Side-chain swaps in a minibinder against an SMI1-KNR4 cell-wall protein

The binder covers a patch of helix, strand and loop on the SMI1-KNR4 cell-wall protein of Agreia pratensis, where aromatic and charged side chains lie beside an exposed stretch of backbone. All structures and binding outcomes here are computed predictions, not laboratory measurements.

Target sequence: MTYSDLAALLRGLPDAEFGSGASEDDISQAEGLIGPLVGEYRSFLEEFGWANIRHLEIFGLGDGTTTANDLVKTTLFERSYGRIPHLVPVENIGTGDLCCVRQVPGTLYDSPVILSPLDSGEADYIEDREGFAHWLIERVKNII

Starting binder, 63 residues: MIIQFDERSLRKFLKIAREDPALARELLEMIRERVERYERVGRPVTYLLVEVGGNIYRVFILQ

In the starting model, binder Thr46 and Tyr47 form backbone hydrogen bonds with target Gly94. The binder's second helix and the following loop meet target His55 and Glu57, while its strands and first helix cover target Lys73, Phe77 and Tyr81. This design serves as the current lead until a mutant improves on it.

The first mutant changes arginine 58 to tyrosine in the binder's third strand. The arginine lies against target Phe77 and Tyr81, near the like charge of target Arg83. With tyrosine in place, predicted binding is far weaker than for the current lead. No reliable pose emerges, which suggests that an aromatic ring cannot replace arginine's long chain and guanidinium group against these rings.

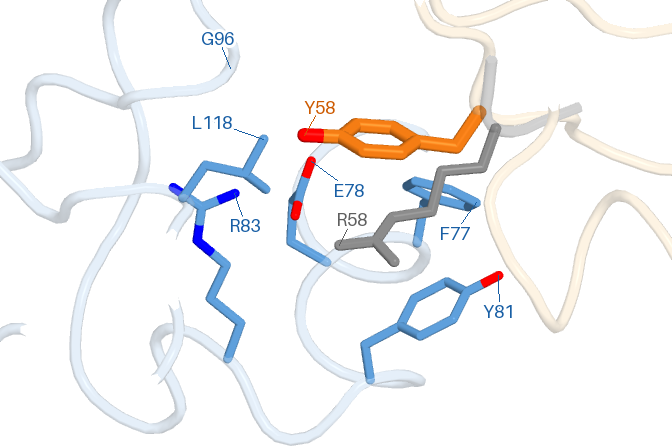
Arginine 58 (gray) to tyrosine (orange), with target residues including Phe77, Tyr81 and Arg83 in blue. The close-ups each come from a single predicted structure, whose polar contacts are dashed; the text goes by what most predictions agree on, which may be fewer bonds.

Tyrosine 38 to leucine alters a second-helix residue that only grazes target Glu57, Asn92 and Gly94. This variant is predicted to engage the target about as strongly as the current lead, and it is not kept. Leucine just reaches Glu57. Binder Arg43 gains a salt bridge to that glutamate while some packing is lost elsewhere, so the changes may cancel.

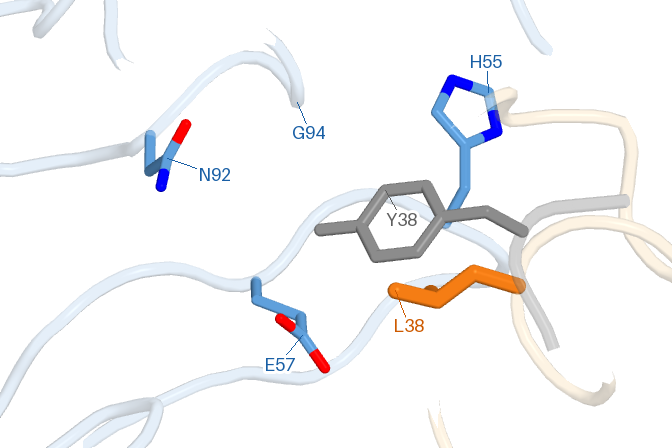
Tyrosine 38 to leucine, with target His55, Glu57, Asn92 and Gly94.

Arginine 58 to glutamate reverses the charge beside target Phe77, Tyr81 and Arg83. The computed effect on binding is strongly detrimental, and the binder's placement becomes uncertain. An acid could in principle attract Arg83, but the shorter side chain probably covers the two rings poorly.

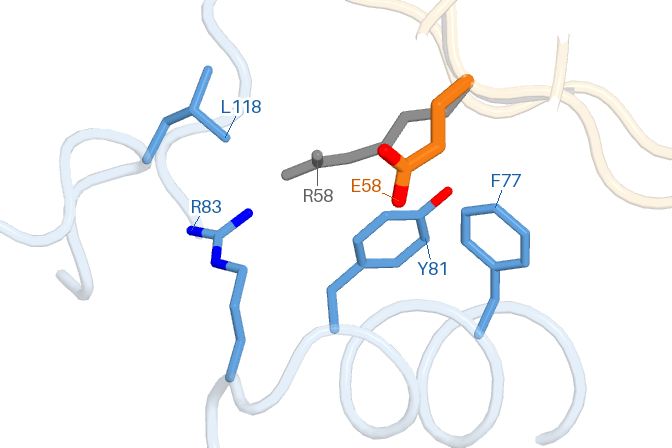
Arginine 58 to glutamate, overlaid on the earlier pose, with target Phe77, Tyr81 and Arg83.

Arginine 8 to valine replaces a first-helix residue that rests on target Tyr81. Applied to the current lead, the swap is predicted to disfavor binding. The complex is poorly defined, but valine may be too short to reach the ring, and its branching generally suits helices less well.

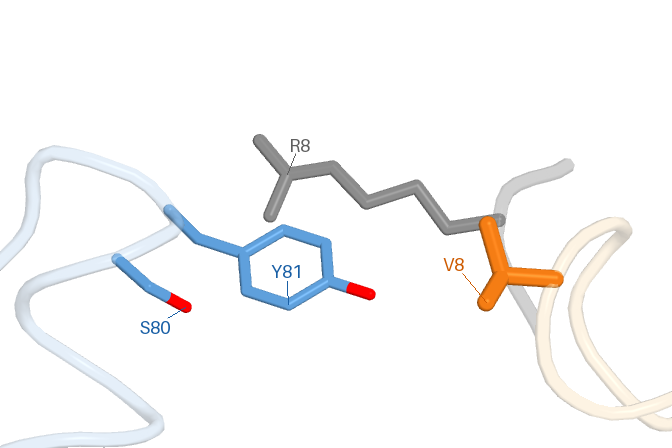
Arginine 8 to valine, with target Ser80 and Tyr81.

The next mutant combines arginine 8 to glutamine, at the contact with target Tyr81, and tyrosine 47 to tryptophan in the second strand. Binder Tyr47 hydrogen-bonds to target Glu78 and fits against target Thr95, Gly96 and Leu118. The double change badly hurts predicted binding and leaves no dependable pose. Tryptophan is bulkier and lacks the hydroxyl, so it may fit poorly, although this mutant alone cannot apportion the loss.

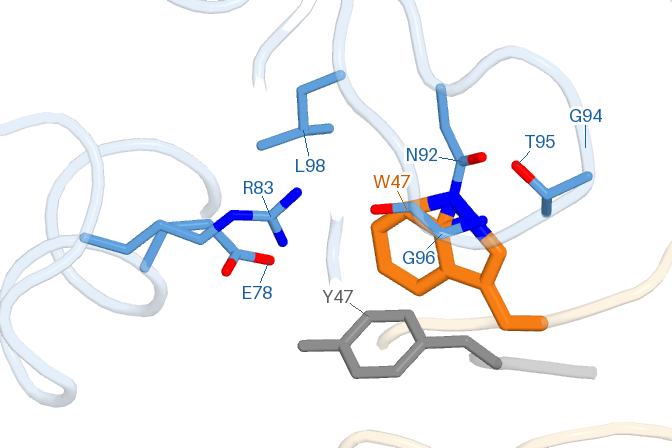
Tyrosine 47 to tryptophan, with target Glu78, Gly94, Thr95 and Gly96.

Arginine 58 to lysine retains a positive charge against target Phe77 and Tyr81. The swap is expected to weaken binding, and the binder finds no clear position. The loss is smaller than with tyrosine or glutamate, suggesting that positive charge helps but that the flat guanidinium group also matters.

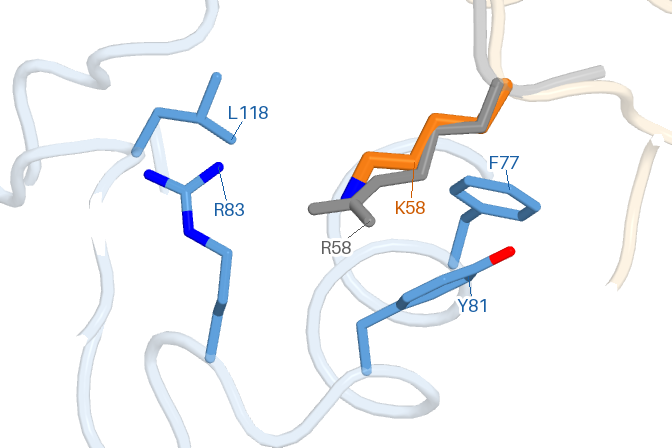
Arginine 58 to lysine, with target Phe77, Tyr81 and Arg83.

Serine 9 to threonine adds a methyl group at a first-helix position with no lasting target contact. With threonine in place, modelled binding is weaker than for the current lead. The pose is uncertain, and the contacts do not explain the loss.

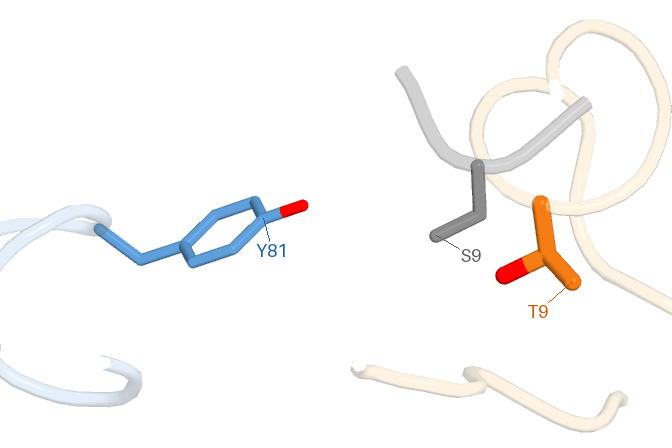
Serine 9 to threonine, overlaid on the earlier pose, with target Tyr81.

Arginine 8 to tryptophan is paired with arginine 37 to methionine. The first arginine touches target Tyr81, and the other, in the second helix, forms a salt bridge with target Glu57. The variant is predicted to engage the target less strongly than the current lead, without a settled pose. Methionine cannot make the salt bridge, but either swap could be responsible.

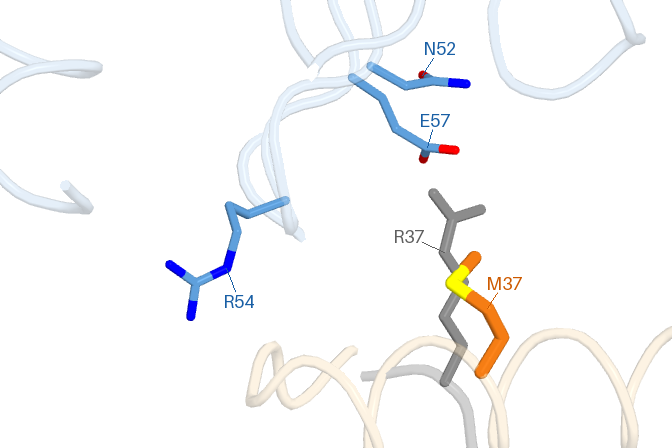
Arginine 37 to methionine, with target Asn52, Arg54 and Glu57.

Arginine 8 to glutamine, now alone, puts a neutral polar residue at the contact with target Tyr81. Its predicted effect on binding is detrimental, and no trustworthy pose results. Glutamine may lack the reach or charge that suits the ring. The larger loss in the earlier double mutant implies that tryptophan 47 adds a penalty of its own.

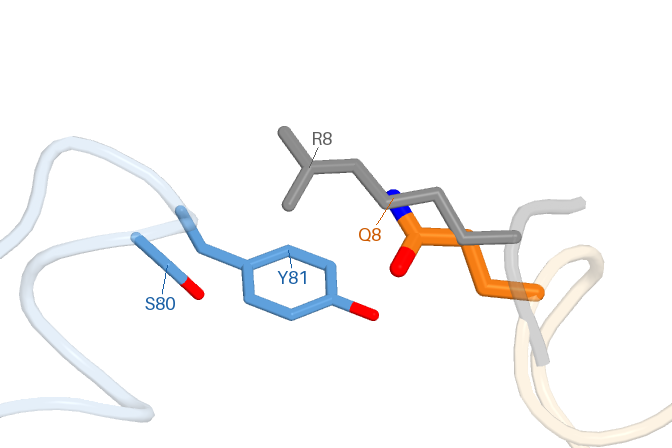
Arginine 8 to glutamine, with target Ser80 and Tyr81.

Another mutant joins arginine 8 to lysine, beside target Tyr81, with glutamate 51 to isoleucine. This second-strand glutamate lies along target Lys73 and forms a salt bridge with it. Applied to the current lead, the pair strongly disfavors computed binding. The binder cannot be placed reliably. Losing the salt bridge is a plausible cause, though neither swap is tested alone.

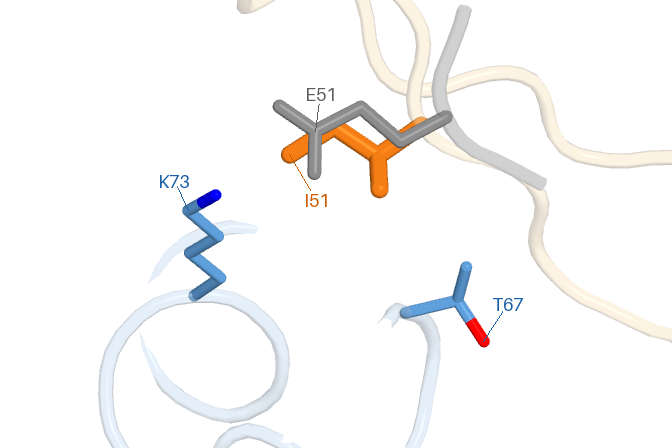
Glutamate 51 to isoleucine, overlaid on the earlier pose, with target Thr67 and Lys73.

Glutamate 51 to tryptophan exchanges the acidic partner of target Lys73 for a large ring. The change hurts predicted binding and leaves the arrangement unresolved. Extra hydrophobic surface apparently does not make up for the charge pair.

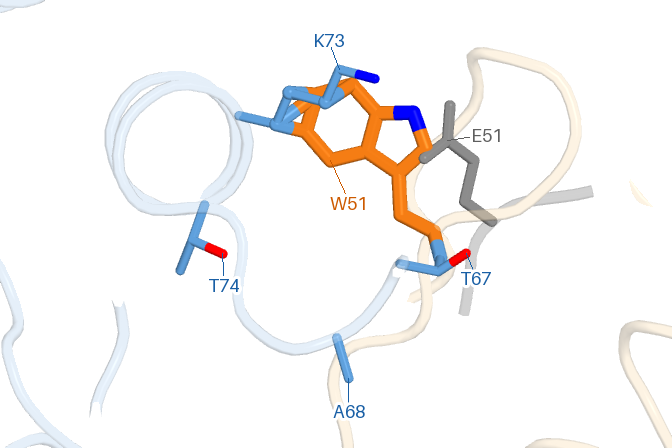
Glutamate 51 to tryptophan, with target Thr67, Ala68, Lys73 and Thr74.

Valine 41 to alanine trims a second-helix side chain that touches target His55. The swap is expected to improve binding greatly, and this mutant becomes the current lead. Alanine still touches His55. Binder Arg43 trades its hydrogen bond to that histidine for one to the backbone of target Asn142, and the backbone of binder Tyr47 gains one to target Asn92. The smaller, helix-favoring residue may let the neighboring loop and strand settle more closely.

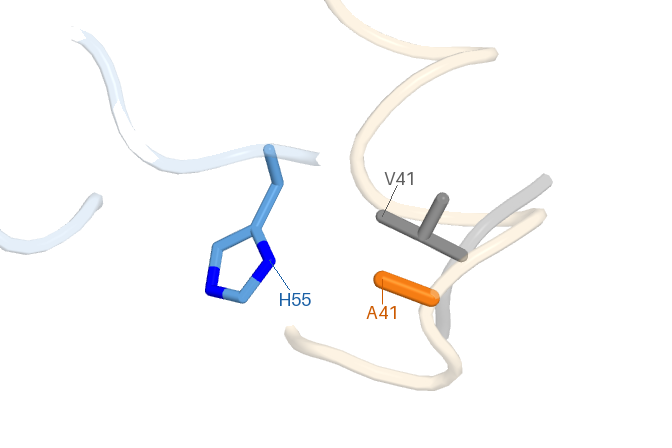
Valine 41 to alanine, with target His55.

With Ala41 carried forward, arginine 37 to threonine is combined with valine 45 to glutamine. The arginine pairs with target Glu57, and the loop valine rests on target Gly94. With both swaps in place, predicted binding is weaker than for the current lead. Glutamine keeps the Gly94 contact, but threonine has no stable partner. Binder Arg34 also loses its salt bridge to Glu57, although binder Tyr38 gains a hydrogen bond there. Reduced charge pairing may explain the result, but the swaps are not separated.

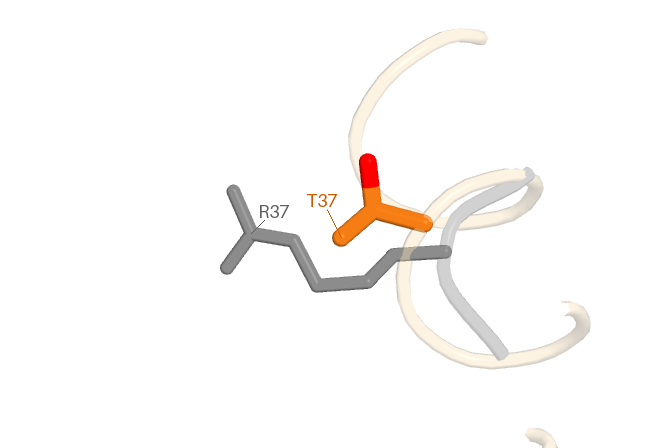
Arginine 37 to threonine, with the old binder overlaid on the new pose and no target residue near enough to draw.

Leucine 49 to proline and isoleucine 56 to methionine alter the second and third strands together. In the current lead, the leucine touches target Phe77 and Glu78, and the isoleucine touches target Lys73 and Phe77. The variant is predicted to engage the target more strongly and becomes the current lead, with both swaps retained. Proline meets target Asn92, methionine keeps the isoleucine's partners, and binder Arg58 gains a salt bridge to Glu78. Repacking may give Arg58 access to that acid, but neither swap can be credited individually.

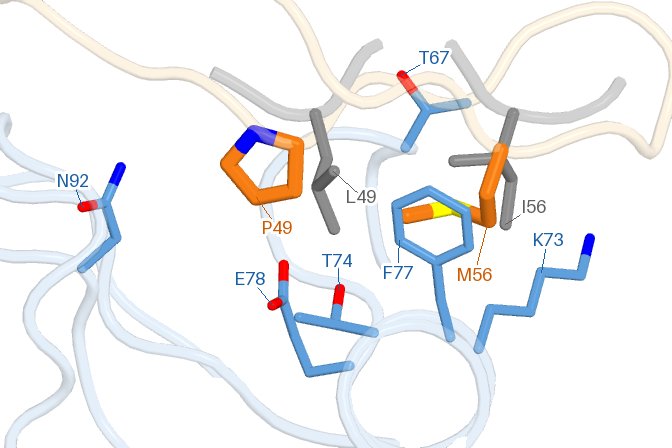
Leucine 49 to proline and isoleucine 56 to methionine, with target Lys73, Phe77, Glu78 and Asn92.

Glutamate 51 to alanine shortens a residue that now touches target Thr67 as well as pairing with target Lys73. The modelled effect on binding is strongly detrimental. Alanine only brushes Thr67, the salt bridge is gone, and binder Tyr47 loses contact with target Leu118. Together with the isoleucine and tryptophan mutants, this points to a need for negative charge here.

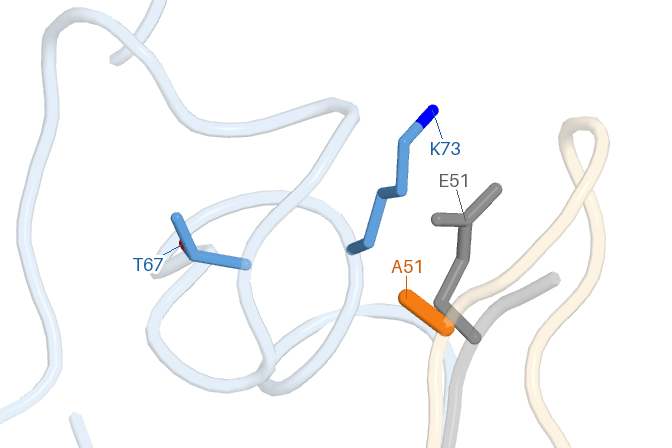
Glutamate 51 to alanine, with target Thr67 and Lys73.

Arginine 43 to glutamate reverses the charge of a loop residue that lies on target His55, close to target Arg139. Applied to the current lead, it is predicted to disfavor binding severely. Glutamate still touches His55 but gains no salt bridge to Arg139, and binder Arg37 shifts its packing from target Asn52 to His55. These modest changes do not account for so large a loss.

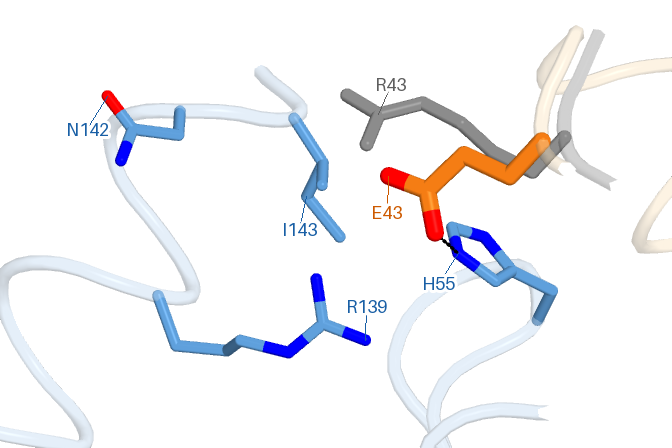
Arginine 43 to glutamate, with target His55, Arg139 and Asn142.

The best design overall carries valine 41 to alanine, leucine 49 to proline and isoleucine 56 to methionine. Its interface is modelled with confidence, and its predicted binding is far better than that of the starting binder.

Final binder: MIIQFDERSLRKFLKIAREDPALARELLEMIRERVERYERAGRPVTYLPVEVGGNMYRVFILQ

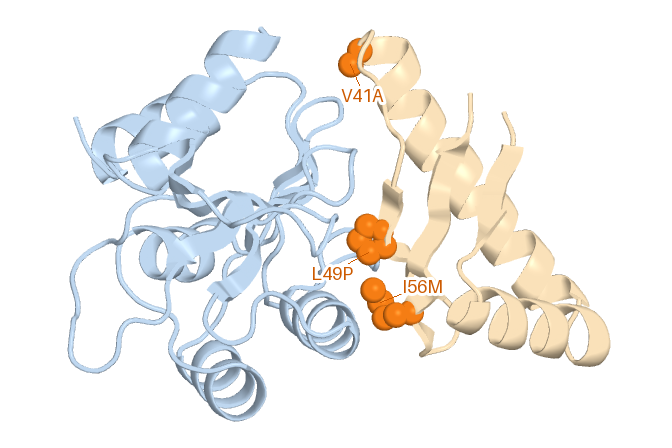
The final complex, with the target pale blue, the binder pale orange, and binder Ala41, Pro49 and Met56 side chains as orange spheres.

Against this target, the predictions favor a binder that pairs its backbone with target Gly94 through positions 46 and 47, with tyrosine at 47 reaching target Glu78 and Leu118. They favor arginines at 8 and 58 against the aromatic patch of target Phe77 and Tyr81, and glutamate at 51 opposite target Lys73. Beside target His55, they prefer a small alanine at 41 and arginine over glutamate at 43. Arginine at 37 facing target Glu57, and proline at 49 together with methionine at 56, are also favored, though only on the evidence of double swaps. The predictions argue against replacing the arginines at 8 and 58, removing the acid at 51, enlarging 47 to tryptophan or putting threonine at 9. They also argue against turning a binder arginine into an acid merely because a target arginine is nearby.